Q: The target is a DUF1353 domain-containing protein, or possibly one domain of it.

Target sequence: MSAFTEKLIVSLEKDGKHWQLEKEFEYYTEIFGDRKYIQIPKGFTTDFASIPKIFHSFIEDRDKYNKAAVVHDYLYSSKMFDRKTSDRIFLEAMEVVGISKFKRYLFYLTVRLFGWLYWRGYV

Starting minibinder, 66 residues: MPKISAEELYRLIARSGAPNHVVISAFVIVEMYRRGEVSEEEAAKHLRKLAKKHGIDVEELYEEAQ

This is the structural model for those sequences.
Amino acid sequence: MSAFTEKLIVSLEKDGKHWQLEKEFEYYTEIFGDRKYIQIPKGFTTDFASIPKIFHSFIEDRDKYNKAAVVHDYLYSSKMFDRKTSDRIFLEAMEVVGISKFKRYLFYLTVRLFGWLYWRGYV
Amino acid sequence: MPKISAEELYRLIARSGAPNHVVISAFVIVEMYRRGEVSEEEAAKHLRKLAKKHGIDVEELYEEAQ
């Protein structure tokens, strides 16, 4: 079963834009058929930027989206999988936290279309 | 009054002077329809909700464009 195991605990950095994980954060993905851990280390820094402005239009519960977003940002940063696989894990994670079908596919298509900019470091 | 299509709703939002992130959101919604992932009715519903949230009067813009 795909799952989050802990609360996301972050602190805002001095720049007022980036957030740092205060403790390790884990996600279990089943996209490969069997469970695989994604362990995001304490100290990982993110601005939740994967789709921040689209967030504003559709997000009513930021805590849910932040969990999935942190996984996606870590996968983009670490490149432990290719971009398509990382985007599929993002879709799975959004379903696990209960993001509606319309919203999670909207965000998924967004990263499929535009995520390469972030993947390659152009933004 | 004719119903405004999802394609036209996207165009009205894109030409409204809305911020880029709103136009991109509208583009992705209409693209979901174009790819057969959602119905035109569902896409139009969400485009109208997006427009309303951002203060875009698509009915007025539609009338002005006639």

How does this design sit?

A: Every structure and binding outcome here comes from computation, and none from experiment. The binder's second helix lies on a largely hydrophobic, helical patch of the target. Binder Ile24 and Phe27 meet target Phe114, while binder Val28, Ile29 and Met32 cover target Phe58, Phe102, Tyr105, Leu106 and Leu109. From the binder's third helix, His46 touches target Phe102, and Lys53 and His54 hydrogen-bond to target Ser57. This is the initial working design, and each trial mutates whichever binder is best so far.

Q: The first trial is Phe27Leu/Glu42Phe. Phe27 rests on target Phe114, and Glu42 grazes target Phe102. What happens?

A: The pair is predicted to be very harmful. No reliable bound structure emerges, so the cause could be the lost ring at 27, the added ring at 42, or both.

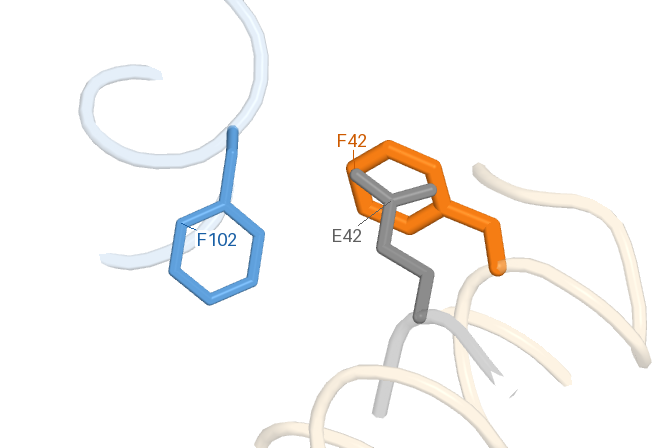
Glu42Phe beside target Phe102, with the old side chain gray, the new one orange and target residues blue. Here and below, any dashes link polar atoms that lie close in one sampled model; the text goes by what most predictions agree on, which may be fewer bonds.

Q: What about Ile24Asp/Leu50Ile? Ile24 lies against target Ile54 and Phe114, and Leu50 just reaches target Ser57 and Phe58.

A: By the model, this variant is far less likely to bind. Its placement is uncertain. Putting a charge against hydrophobic side chains is usually costly, which makes Asp24 a suspect, but Ile50 may contribute.

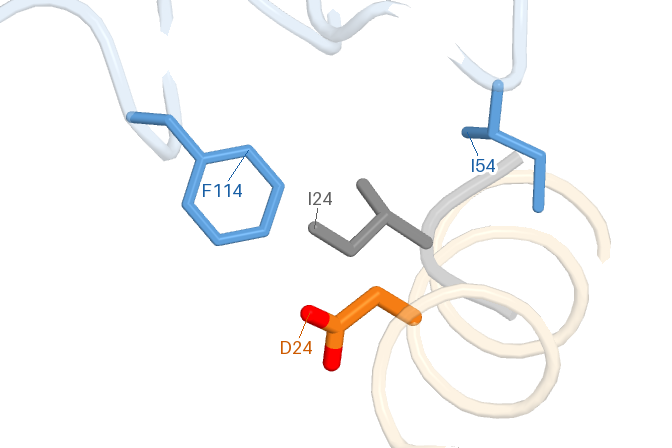
Ile24Asp with target Ile54 and Phe114.

Q: In Ser25Leu/His46Phe, the old serine touches target Phe58 and the old histidine target Phe102. How does that fare?

A: It is predicted to be harmful. Leu25 reaches target Phe55, Phe58 and Leu106, and Phe46 stays on target Phe102, joined by binder Glu42. However, binder His21 leaves target Lys53, and binder His54 loses its hydrogen bond to target Ser57. The added bulk may shift the binder.

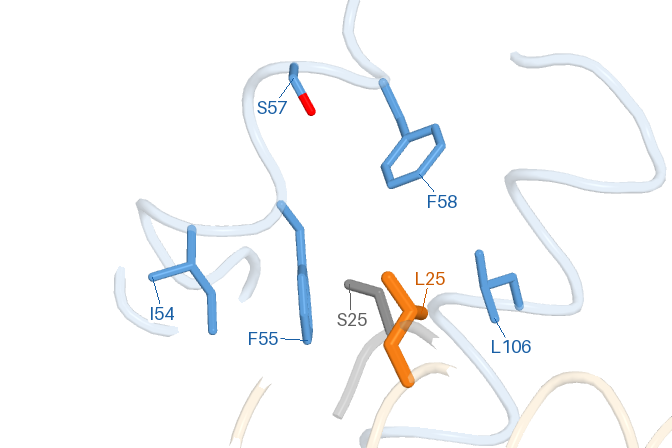
Ser25Leu with target Ile54, Phe55, Ser57, Phe58 and Leu106.

Q: And His46Tyr alone, at that same contact with target Phe102?

A: The model makes binding less likely, and it cannot place the variant with confidence. A larger ring may fit poorly here, even with an aromatic neighbor.

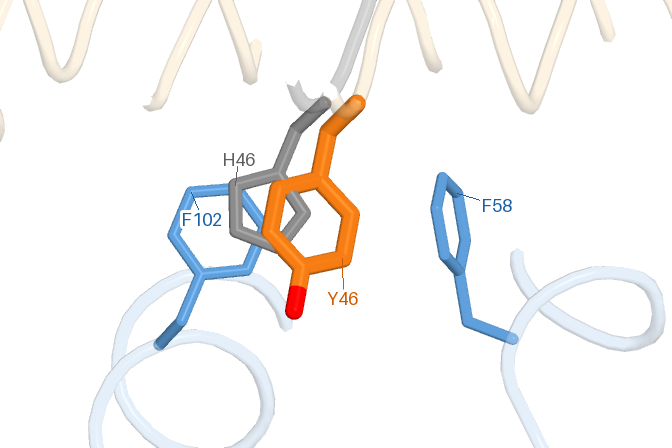
His46Tyr with target Phe58 and Phe102.

Q: Next is Met32Lys/Glu42His. Met32 nestles among target Phe102, Tyr105 and Leu106, with Glu42 at the fringe of Phe102.

A: A very harmful effect is predicted, with no dependable pose. Lysine would bring a charge into a hydrophobic cluster, a plausible cause, though His42 is not tested separately.

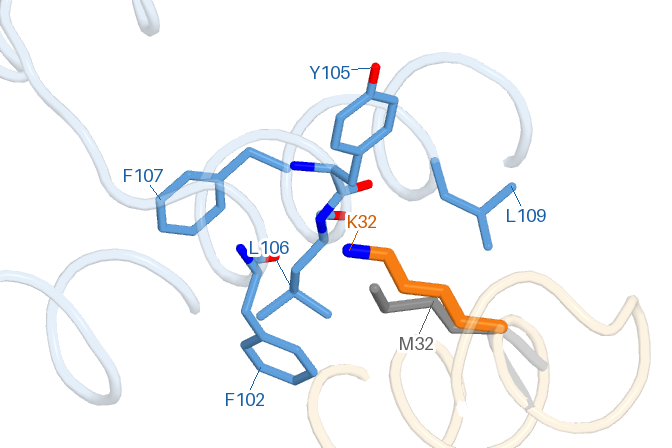
Met32Lys laid onto the earlier design's pose, near target Phe102, Tyr105, Leu106, Phe107 and Leu109.

Q: Met32Phe/Leu50Tyr changes that methionine again, along with the leucine that skims target Ser57 and Phe58. What is the outcome?

A: Binding becomes much less likely, by the model, and the arrangement is unresolved. Two rigid rings replace more adaptable side chains, and either could crowd the interface.

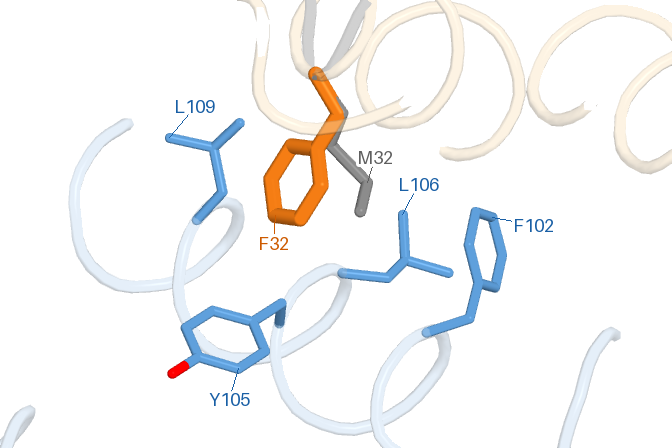
Met32Phe laid onto the earlier design's pose, near target Phe102, Tyr105, Leu106 and Leu109.

Q: What of Phe27Ala/Arg35Ala, where Phe27 meets target Phe114 and Arg35 lies on target Leu109?

A: Together they are predicted to be very harmful. No convincing complex forms. Alanine probably reaches neither partner well, although the two losses cannot be weighed separately.

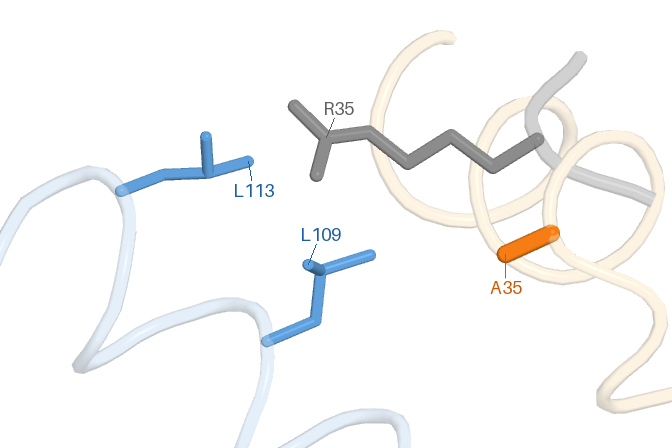
Arg35Ala with target Leu109 and Leu113.

Q: Ser25Gly/His46Gln returns to the residues touching target Phe58 and Phe102, respectively. How does it compare?

A: This variant is more likely to bind, by the model, and becomes the working design. Gly25 only brushes target Ile54, while Gln46 keeps the contact with target Phe102. Less bulk at 25 or a flexible amide at 46 may let the helices settle better, but neither mutation can take sole credit.

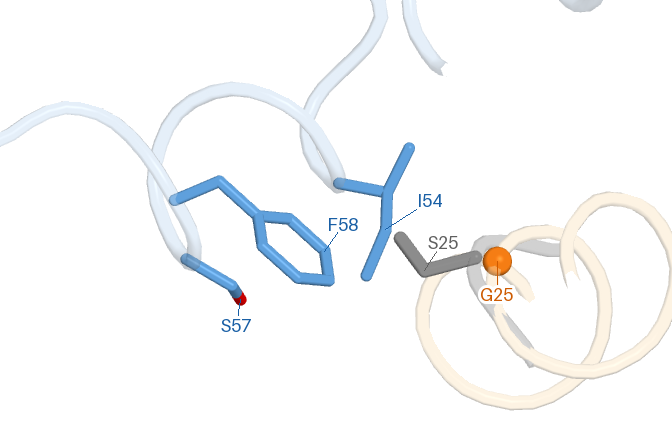
Ser25Gly with target Ile54, Ser57 and Phe58.

Q: In that design, Leu50 sits against target Phe58. What does Leu50Ala do?

A: It is predicted to be very harmful. Ala50 and binder His54 now touch target Ile54, binder Val28 gains target Phe114, and binder Ile29 trades target Phe102 for Phe55. The hydrogen bonds from binder Lys53 and His54 to target Ser57 disappear. Leucine's bulk seems to keep the binder seated.

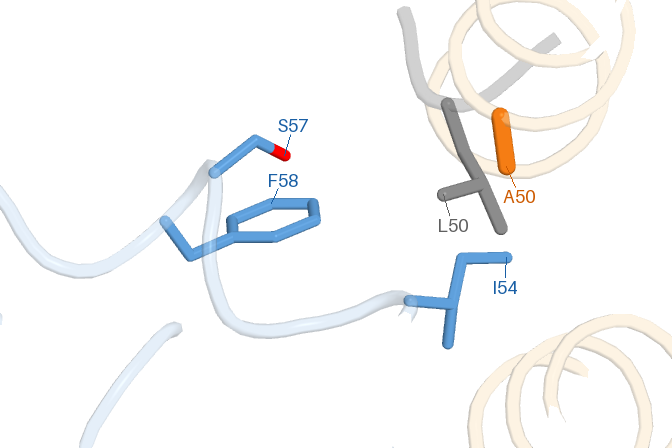
Leu50Ala with target Ile54, Ser57 and Phe58.

Q: Now His21Glu/Glu37Trp. His21 contacts target Lys53 and Ile54, and Glu37, in a loop, scarcely reaches target Leu109.

A: The pair is predicted to be helpful, and both mutations enter the working design. Glu21 touches the same partners only lightly, while Trp37 spreads across target Tyr105, Tyr108 and Leu109. Covering that hydrophobic surface with a broad ring is a likely reason, though Glu21 might also benefit from the nearby lysine's charge.

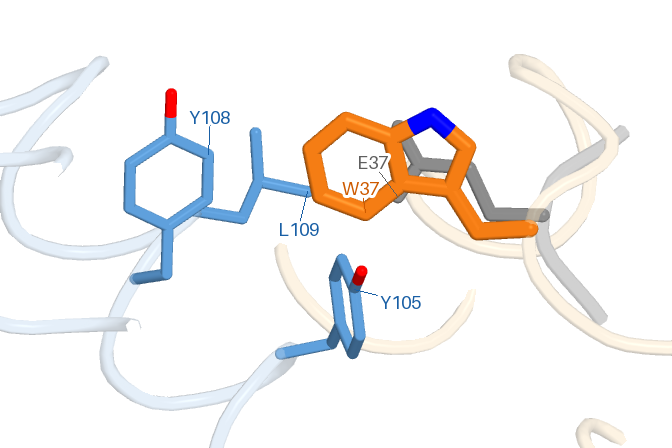
Glu37Trp with target Tyr105, Tyr108 and Leu109.

Q: How about Glu21Val/Phe27Trp? Glu21 brushes target Lys53 and Ile54, and Phe27 now only grazes target Leu113 and Phe114.

A: The model rates this much less likely to bind and gives it no trustworthy pose. Tryptophan may be too large at 27, or the loss of glutamate may matter. Those faint contacts do not settle it.

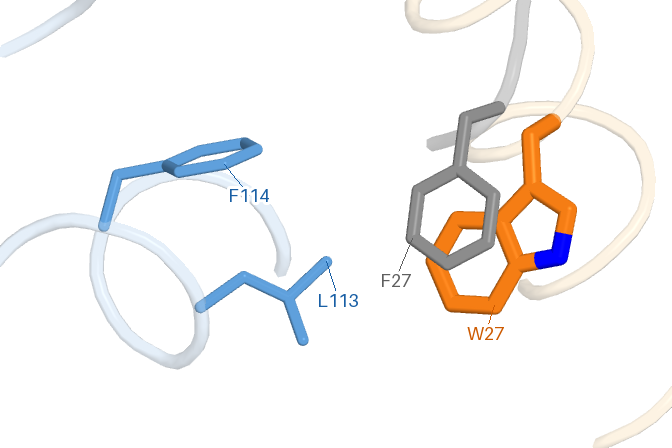
Phe27Trp with target Leu113 and Phe114.

Q: Gln46Leu changes the glutamine resting on target Phe102. What follows?

A: On its own, it is predicted to be very harmful. The binder's position becomes uncertain. Taken with the tyrosine result, this suggests the site prefers a polar side chain of modest size, despite the hydrophobic partner.

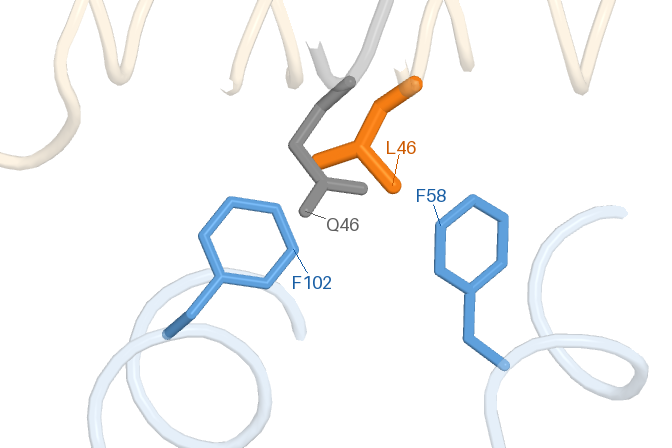
Gln46Leu with target Phe58 and Phe102.

Q: What about Met32Val, where methionine still meets target Phe102, Tyr105 and Leu106?

A: Valine is predicted to be helpful and is carried into the working design. It lies against target Tyr105 and Leu109, while binder Lys53 stops packing against target Ser57. A compact hydrophobic residue may suit this spot, which would also fit the results for the pairs containing lysine and phenylalanine.

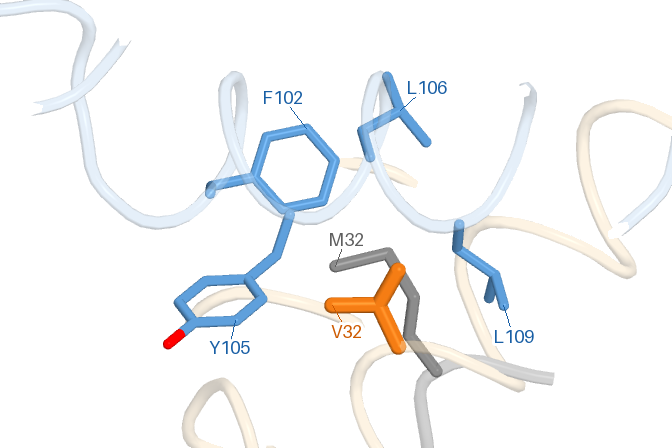
Met32Val with target Phe102, Tyr105, Leu106 and Leu109.

Q: Glu40Asp/Arg48Asn alters third-helix residues with no lasting target contact. Does it matter?

A: It is predicted to be harmless, with no clear gain, so the working design stays. Binder Val32 picks up target Leu106, but both new residues remain off the interface, which probably explains the tolerance.

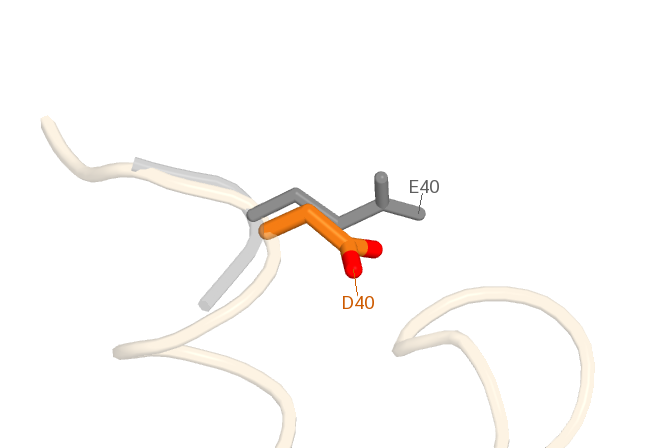
Glu40Asp, with no target residue close enough to draw.

Q: And Lys52Glu, a charge reversal at another residue without a steady target partner?

A: By the model, binding is about as likely as before. Glu52 finds no partner either, so charge here seems to matter little. The mutation is not kept.

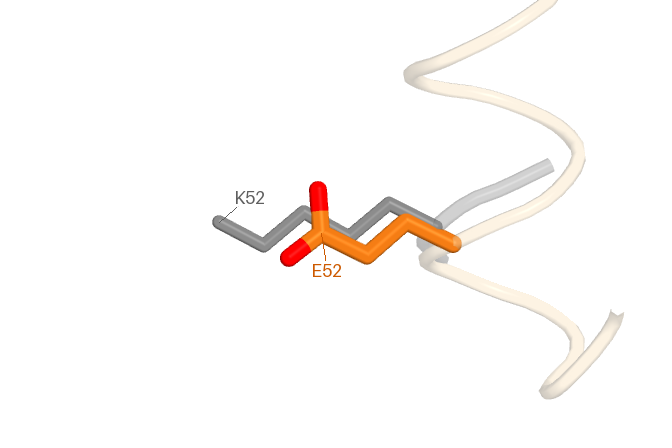
Lys52Glu, with no target residue near enough to show.

Q: In Arg35Ile/Glu42Asp, Arg35 lies on target Leu109, and Glu42 now rests on target Phe102. What is the result?

A: The prediction is a very harmful one. Both replacements keep those partners and binder Gln46 gains target Phe58, but binder Val32 loses target Tyr105. The shorter side chains may fit less well, though the contacts hardly explain so large a drop.

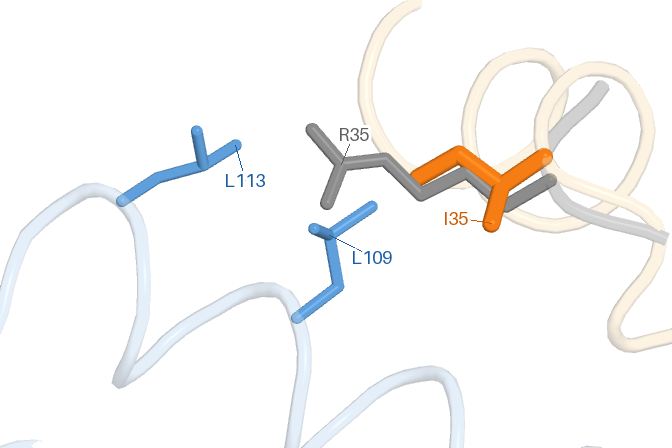
Arg35Ile with target Leu109 and Leu113.

Q: Consider Trp37Leu/Glu64Arg. Trp37 covers target Tyr105, Tyr108 and Leu109 and makes a backbone hydrogen bond with target Lys101. Glu64 has no stable target contact.

A: That variant is far less likely to bind, by the model. Leu37 keeps only target Tyr105, and new contacts from binder Val32 to target Leu106 and binder His54 to target Ile54 do not compensate. Arg64 stays off the interface, so losing tryptophan is the likelier cause, though it is not isolated.

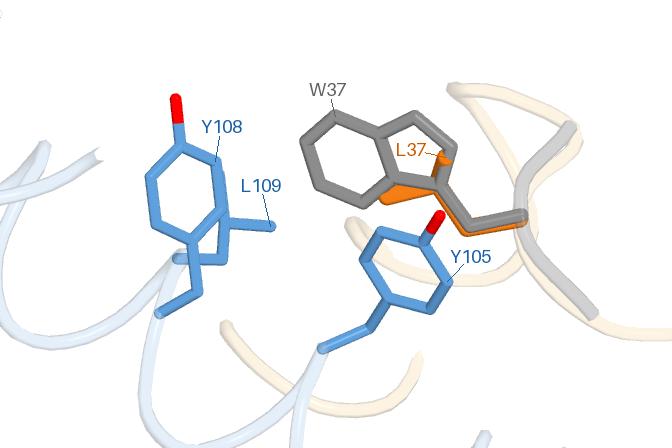
Trp37Leu with target Tyr105, Tyr108 and Leu109.

Q: What about Lys3Asn/Glu41Asp, in a loop and the third helix, where neither residue consistently touches the target?

A: These are predicted to be harmless, leaving the working design unchanged. The replacements also lack steady contacts, which probably explains why little changes.

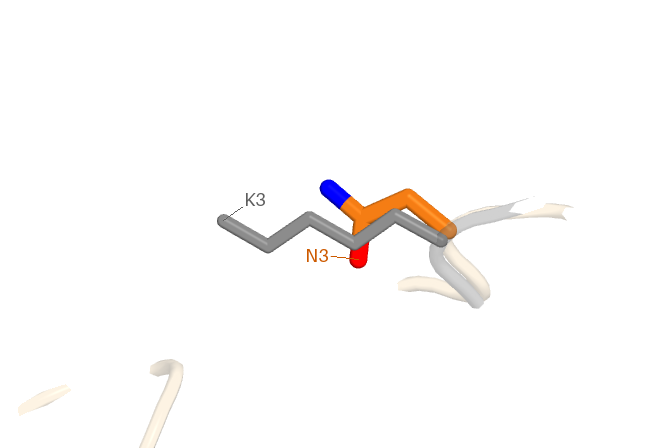
Lys3Asn, with no target residue within drawing range.

Q: Which design is best overall?

A: The one carrying His21Glu/Ser25Gly/Met32Val/Glu37Trp/His46Gln. By the model, it is far more likely to bind than the start, and its interface is predicted with confidence.

Final sequence: MPKISAEELYRLIARSGAPNEVVIGAFVIVEVYRRGWVSEEEAAKQLRKLAKKHGIDVEELYEEAQ

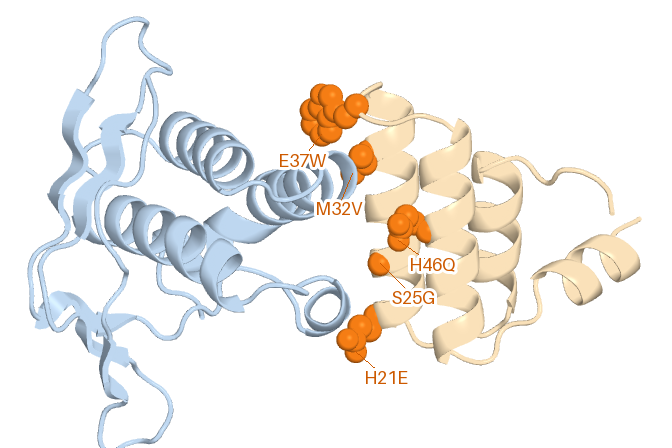
The final complex, with the target pale blue, the binder pale orange and side chains that differ from the start as orange spheres.

Q: What does this target want from a binder?

A: The predictions favor well-fitted hydrophobic side chains along the binder's second helix: Ile24 on target Phe114, Val28 on target Phe55, Leu106 and Leu109, Ile29 on target Phe102, and compact Val32 on target Tyr105 and Leu109. Binder Glu31 and Arg35 also lean on target Leu109, and a broad aromatic at 37 extends the coverage to target Tyr108.

Binder Val38, Glu42 and Gln46 gather around target Phe102, with a modest polar side chain favored at 46. Binder Glu21 and Leu50 meet target Ile54, and binder Lys53 hydrogen-bonds to target Ser57.

The clearest things to avoid, from single mutations, are tyrosine or leucine at 46 and alanine at 50. Paired mutations argue more tentatively for keeping 25 small, retaining Phe27, Arg35 and Glu42, and avoiding charge at 24 and charge or a ring at 32. Binder positions 3, 40, 41, 48 and 52 tolerate the substitutions tried, with no predicted gain.